The site on this Arm DNA-binding domain-containing protein from Bacteroidota posed a problem of mixed chemistry. A helix bearing aromatic, aliphatic and charged side chains lay beside strands with both greasy and polar groups, so a binder had to cover nonpolar surface without stranding charges or hydrogen-bonding groups away from water.

Target sequence: MKTQNCTFGVIFYLKKQKTTAEGKAPIYARVTADGKCTEISVKRSVAVSGWDAKKGLAKGSCEETAGLNRFLARFKAKIIAPTKNWYCREVR

Starting minibinder, 92 residues: SNLPWGSGASAANYESDNPLVRRFVRLVRRPAREHGLRYRIFEEDGKAVADVPYDEATEEIAMALAVRMQLVFSRLTADFRDGVLRMELPLQ

Predicted structure:
Amino acid sequence: MKTQNCTFGVIFYLKKQKTTAEGKAPIYARVTADGKCTEISVKRSVAVSGWDAKKGLAKGSCEETAGLNRFLARFKAKIIAPTKNWYCREVR
Amino acid sequence: SNLPWGSGASAANYESDNPLVRRFVRLVRRPAREHGLRYRIFEEDGKAVADVPYDEATEEIAMALAVRMQLVFSRLTADFRDGVLRMELPLQ
């Protein structure tokens, strides 16, 4: 296994081209590793007006928003931690 | 294809001279065996295909696998439908 620098990132964004008539767009995760990039649906949608694109999370502090943001944080943690270890062991 | 579900072996890459197929099969089998997941791997219409059933307890493992596979294979697609992760890799 190489010990070179290895960067992993997960950011969340909306695919606004898939916005419904109700103004909701699906949330996607963009995963990057060493300059490679892929994306996967997190299988959740949110109103475009309720999304903070700079922070990559839902706006506000109500329980519905907090629940979605907790889900996004867990998704990021569960993808990054095991994927980084695997990538450095098996791919590099 | 409607091959039986396997838990340890697949015929999909048993004698392939295609290193892409051999790597695809290896990268599905190892985590599936580690986590006790069922899977089937086959070729169809010029694609290597892997189906991996999941449930509430294993969904996170399946999602991590899909991300990992997409990082290795830029043309690989992953779809979650009806409790099965389907990954397809064009072989040309």

All structures and binding outcomes here were computed predictions, not measurements. Each mutant was built from and compared with the template, the best design up to that point. Mutations were always in the binder.

Carrying E60->R in helix 2, the binder was predicted to attach about as firmly as before. E60 had only grazed target R74 and K78. The arginine reached target I79 but sat near the like charges of target R44 and R74, so gain and cost may have cancelled.

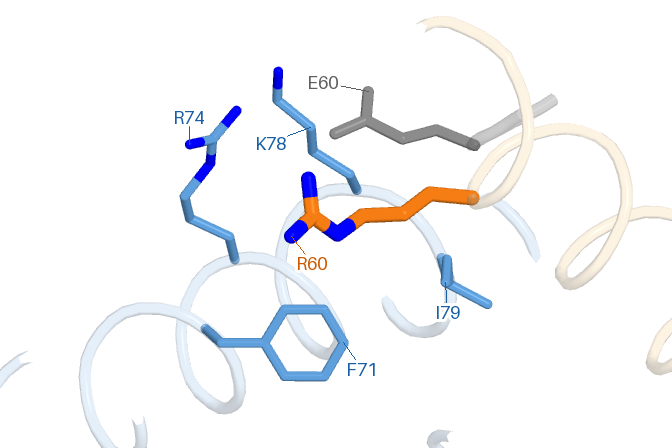
E60->R near target R74, K78 and I79, with the old side chain gray, the new one orange and target residues blue. In every panel, a dashed line is a polar contact in that particular model; the text counts only contacts that most of the models share.

Between the template and the V72->I mutant, neither was clearly the better predicted binder. Both side chains rested against target W86 from helix 2, and the extra carbon apparently added little.

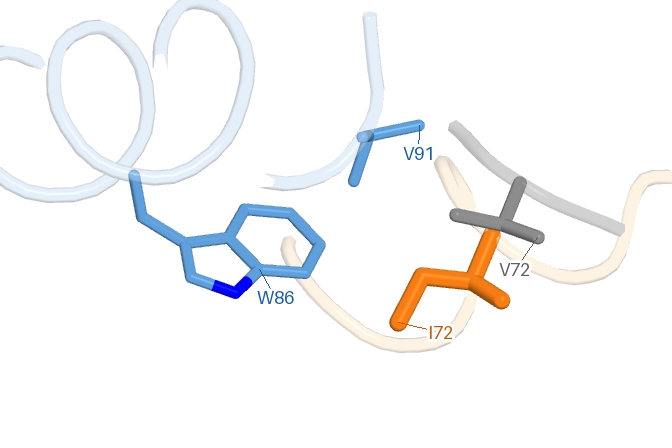
V72->I beside target W86 and V91.

It seemed that L71->D left predicted affinity far lower. From helix 2, L71 had covered target V31, A33 and T38, and the mutant could not be placed reliably. A carboxylate on that largely nonpolar patch would probably give up its water with little in return.

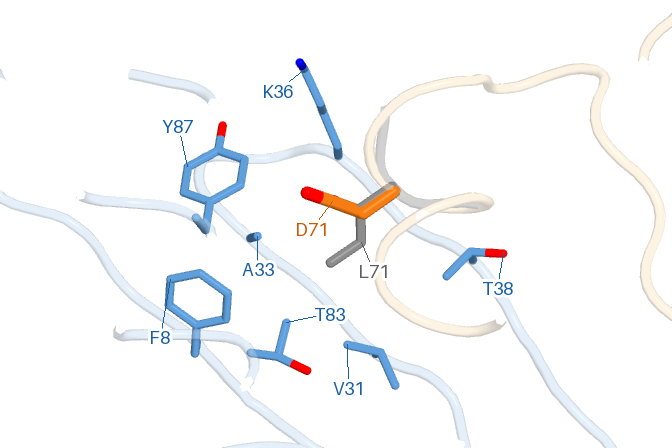
L71->D, laid onto the template's pose, near target V31, A33 and T38.

In the model, A64->S rendered the binder no more or less sticky. This helix 2 alanine had brushed target T83, and serine leaned on target I79. One small side chain evidently served about as well as the other.

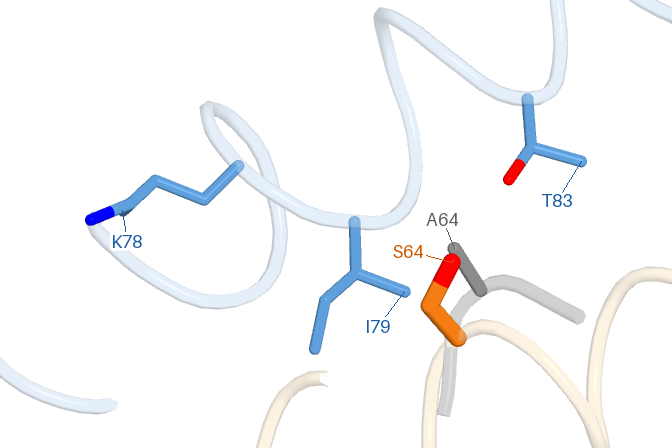
A64->S near target K78, I79 and T83.

With V67->Q, the binder was expected to attach less firmly. The valine, also in helix 2, had nestled against target V31 and I40. The mutant's pose was uncertain, but a longer, polar amide plausibly suited those hydrocarbon neighbors poorly.

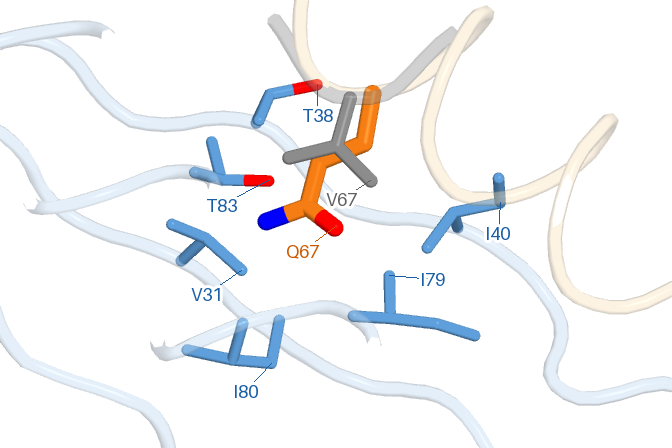
V67->Q near target V31, T38 and I40.

Of the template and the mutant combining R30->F, M63->E and L71->F, the better predicted binder was the template. R30 in helix 1 had formed a salt bridge with target E90, and M63 in helix 2 had touched target F75. The mutations removed that charge pair, put an acid by an aromatic ring and enlarged position 71. No dependable pose emerged, and the blame could not be divided.

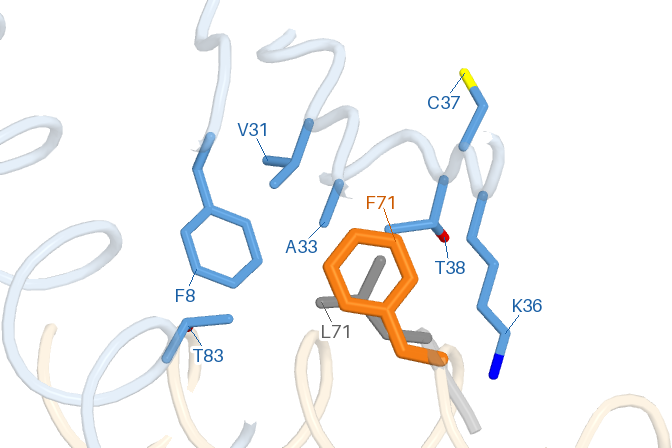
L71->F near target V31, A33 and T38.

L27->I in helix 1 appeared to leave predicted affinity where it was. Leucine had lain against target W86, whereas isoleucine scarcely reached it, suggesting that this contact mattered little.

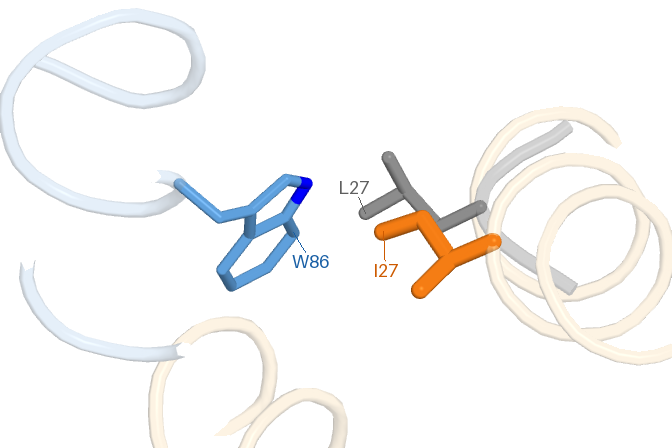
L27->I beside target W86.

Together, E60->Q, L71->T and F80->E made the binder less sticky in the prediction. Its placement was uncertain. Threonine offered less hydrocarbon than L71, and glutamate replaced a strand 3 ring that had lain on target I40 and K43. Either could have hurt, and the effect of neutralizing E60 was not separable.

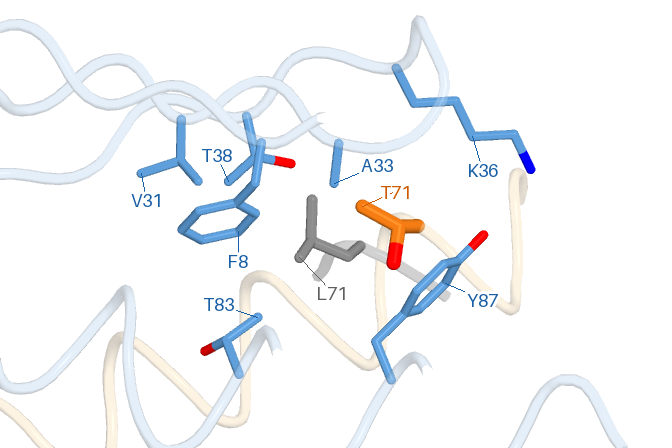
L71->T near target V31, A33 and T38.

Carrying P53->R in strand 2, the binder was predicted to attach more firmly, and this mutant became the template. Neither residue held a steady contact with the target. Elsewhere, binder E60 and L71 picked up target I79 and Y87, while binder L27 and V67 lost target W86 and V31. These shifts did not clearly explain the gain.

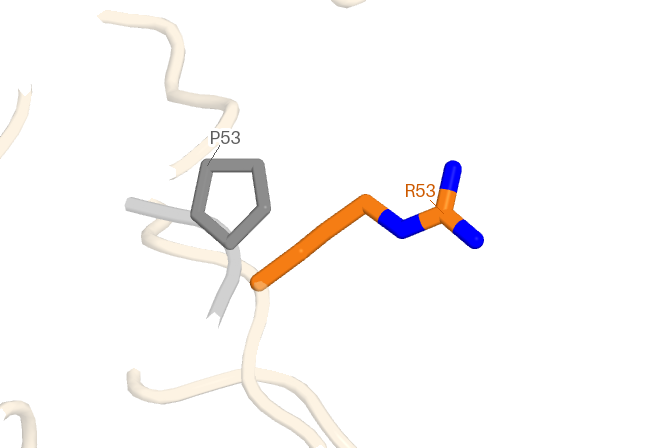
P53->R, with no target residue close enough to be drawn.

Between the new template and its M63->I mutant, the prediction favored the template. Methionine had spanned target K43, F75 and I79, but isoleucine kept only F75. The shorter, branched side chain seemed to lack the reach in this setting, despite a new hydrogen bond from binder R68 to target T83.

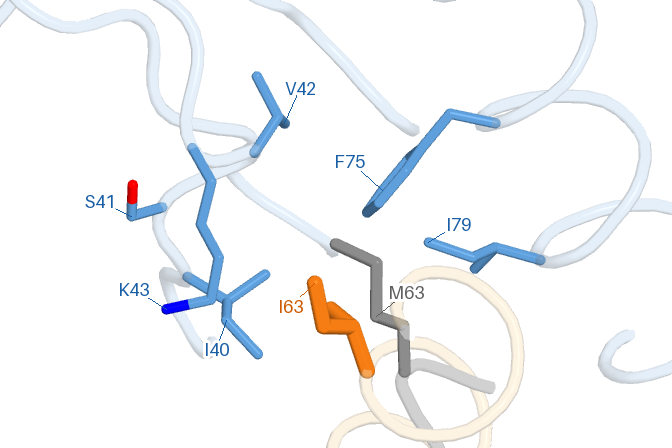
M63->I near target K43, F75 and I79.

It seemed that L71->A left computed affinity far lower. In this template the leucine had met target V31, T38 and Y87, and with alanine no trustworthy pose was found. Since alanine brought no charge, the loss suggested that the patch needed nonpolar bulk to fill it.

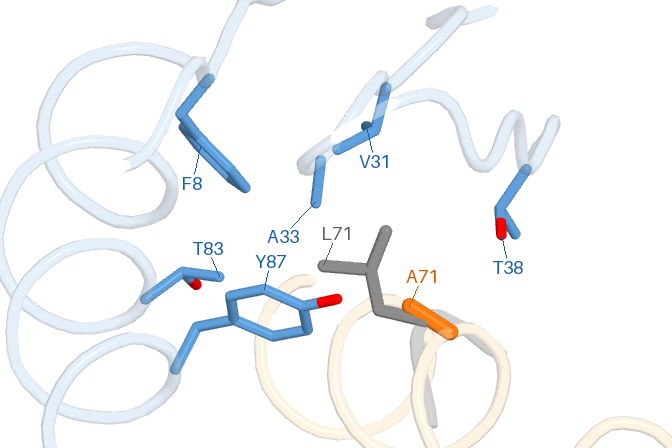
L71->A near target V31, T38 and Y87.

In combination, A57->S, M63->I and F80->Y rendered the binder far stickier in the model, and all three entered the template. Loop position 57 made no steady target contact before or after. I63 now touched target I79 as well as F75. Y80 kept the ring contacts with target I40 and K43, hydrogen-bonded through its hydroxyl to the backbone of target S41, and bonded through its own backbone to K43. Tyrosine was a plausible source of the gain, though this mutant alone could not establish that.

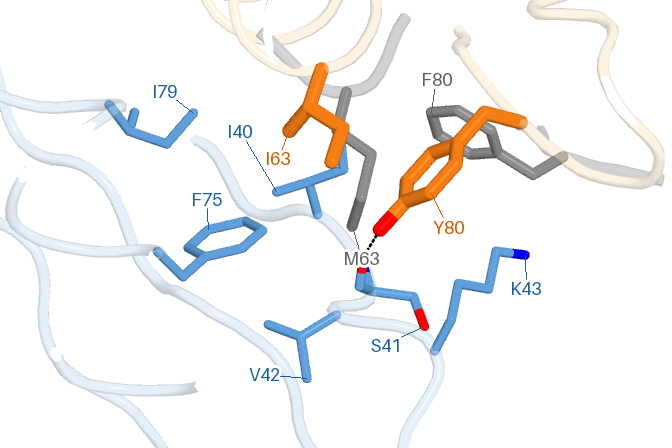
F80->Y and M63->I near target I40, S41, K43, F75 and I79.

With the reversion Y80->F, the binder was predicted to attach far less firmly. The ring still lay on target I40 and K43, but the hydrogen bonds to S41 and K43 vanished, as did that from binder Q70 to the backbone of target E39. This isolated the hydroxyl, which probably helped anchor the binder along the target strand.

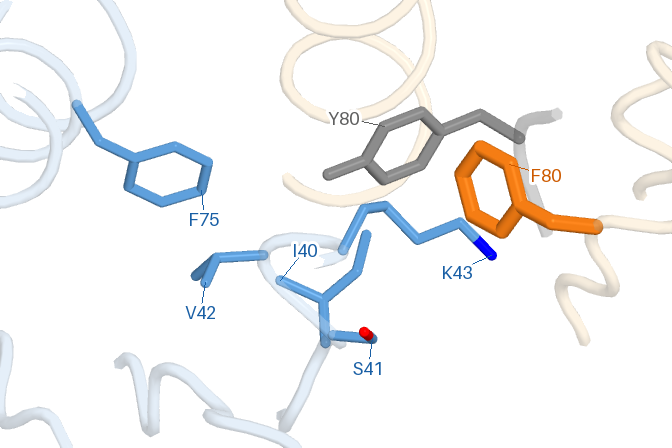
Y80->F near target I40, S41 and K43.

Of the template and the mutant bearing E60->M, V67->M and V72->A, the template was by far the better predicted binder. M60 traded a salt bridge with target R74 for contact with target F71 and F75. M67 still met target V31 and I40, while A72 lost target V91 and hardly reached W86. The lost charge pair, crowding at 67 or thinner coverage at 72 could each have contributed.

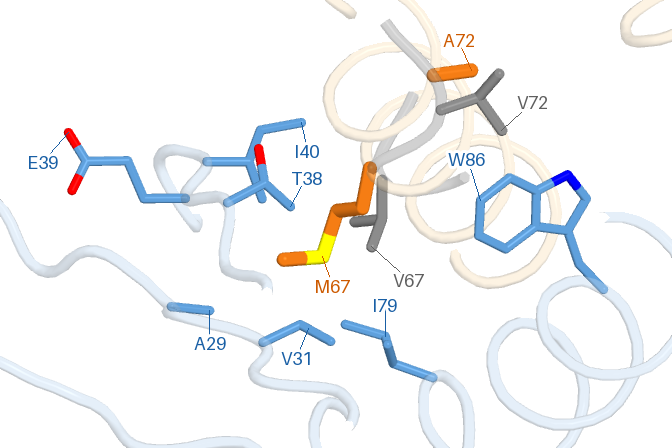
V67->M and V72->A near target V31, I40 and W86.

Q70->M, V72->I and Y80->V together appeared to leave predicted affinity far lower. In helix 2, Q70 had hydrogen-bonded to target T38 and the E39 backbone, whereas methionine merely touched target T38 and I40. I72 preserved the valine's contacts. V80 kept only the backbone bond to target K43. Losing the tyrosine might have sufficed, so the cost of replacing Q70 remained unknown.

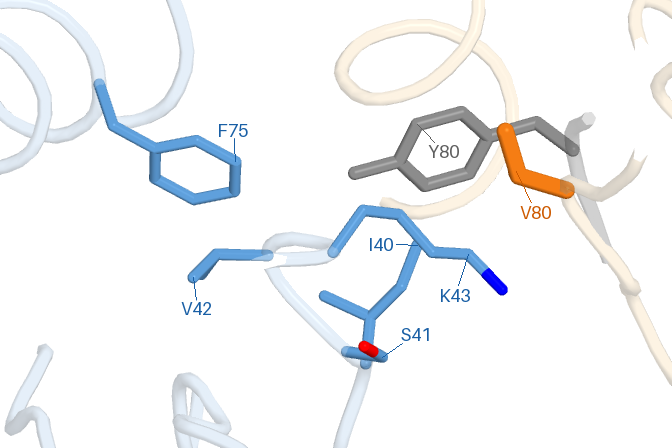
Y80->V near target I40, S41 and K43.

In the model, E60->D made the binder neither more nor less sticky. The shorter acid retained both the salt bridge with target R74 and the contact with target K78, which likely explained the tolerance.

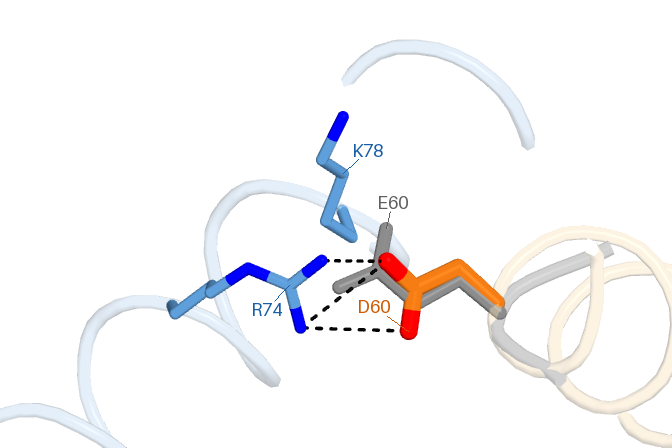
E60->D beside target R74 and K78.

Carrying A64->V, A66->V and R68->I, all in helix 2, the binder was expected to attach with about equal firmness. V64 spread over target I79, P82, T83 and W86, and V66 drew closer to target I40. I68 met target T83, W86 and Y87 but forfeited the arginine's hydrogen bond to the backbone of target P82. Binder L71 also lost its hold on target A33 and K36, so gains and losses may have balanced.

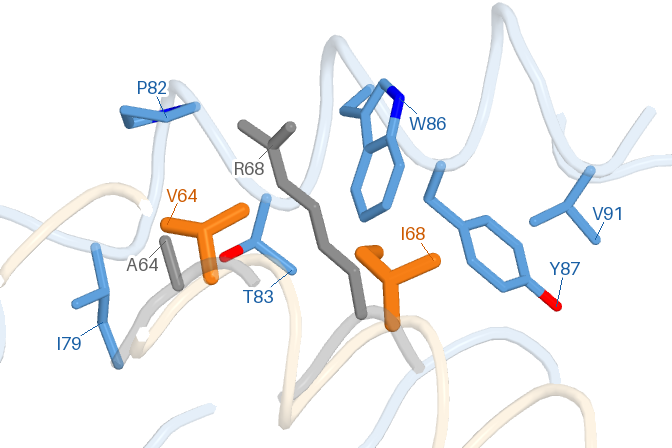
R68->I and A64->V near target I79, P82, T83, W86 and Y87.

Between the template and the R68->F mutant, the better predicted binder was the mutant, which became the template. Arginine had touched target W86 and bonded to the P82 backbone. Phenylalanine gave up that bond but lay against target W86, Y87 and E90. A broad ring among aromatic neighbors apparently repaid the loss, although isoleucine, tried with other mutations, had brought no net gain.

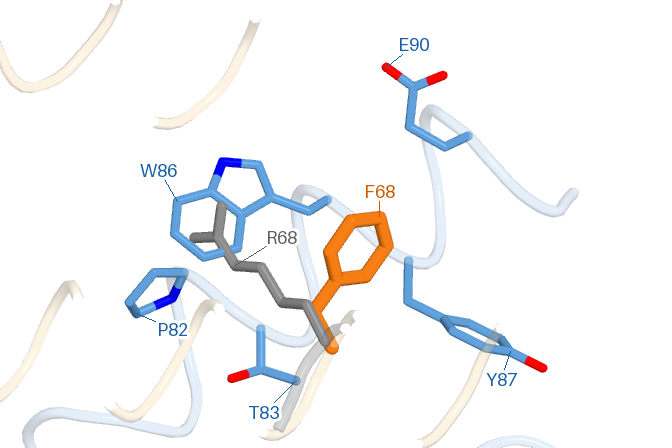
R68->F near target W86, Y87 and E90.

It seemed that R26->K, L71->Y and D79->K left predicted affinity far lower. K26 in helix 1 lost the arginine's salt bridge with target E90, and K79 in strand 3 lost the aspartate's with target K43. Y71 hydrogen-bonded to target D34 and Y87 but left target K36, C37 and T38, while binder V67 lost target I40 and T83. The larger ring may have displaced helix 2, but the broken salt bridges could also have been responsible.

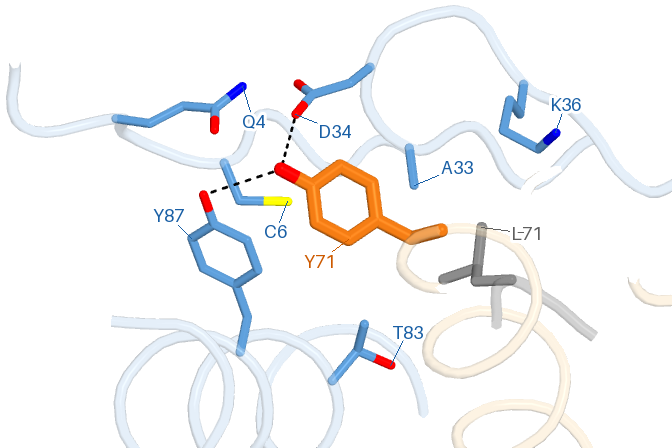
L71->Y near target C6, A33, D34 and Y87.

The best design overall carried P53->R, A57->S, M63->I, R68->F and F80->Y. It was predicted to bind far better than the starting design, with a confidently modelled interface.

Final sequence: SNLPWGSGASAANYESDNPLVRRFVRLVRRPAREHGLRYRIFEEDGKAVADVRYDESTEEIAIALAVFMQLVFSRLTADYRDGVLRMELPLQ

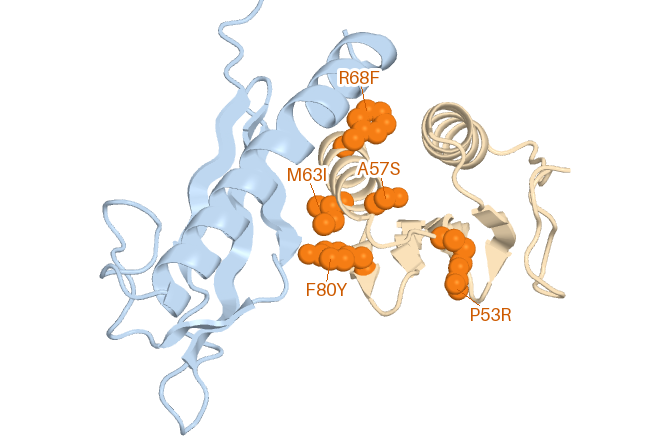
The whole final complex, with the target pale blue, the binder pale orange and side chains that differ from the start as orange spheres.

For this target, the predictions favored a largely nonpolar face on binder helix 2, with hydrogen bonds to the target strand alongside. They preferred leucine at 71 against target A33, T38 and Y87, valine at 67 against target V31 and I40, and phenylalanine at 68 against target W86 and Y87. At 80 they strongly favored tyrosine, whose ring covered target I40 and K43 while its hydroxyl reached the S41 backbone. Position 63 faced target F75 and I79 with a hydrophobic side chain, though isoleucine was worse than methionine when introduced alone. Arginine at 53 helped for no evident reason.

The final model also kept the hydrogen bonds of binder Q70 and salt bridges from binder R26 and R30 to target E90 and from binder D79 to target K43, none tested singly. Binder positions 27, 64 and 72 tolerated conservative changes, and 60 tolerated either charge. The predictions argued against an acid or a small residue at 71, a polar amide at 67, and any loss of the hydroxyl at 80. Aromatic rings at 71 also fared poorly, though only in combination with other mutations.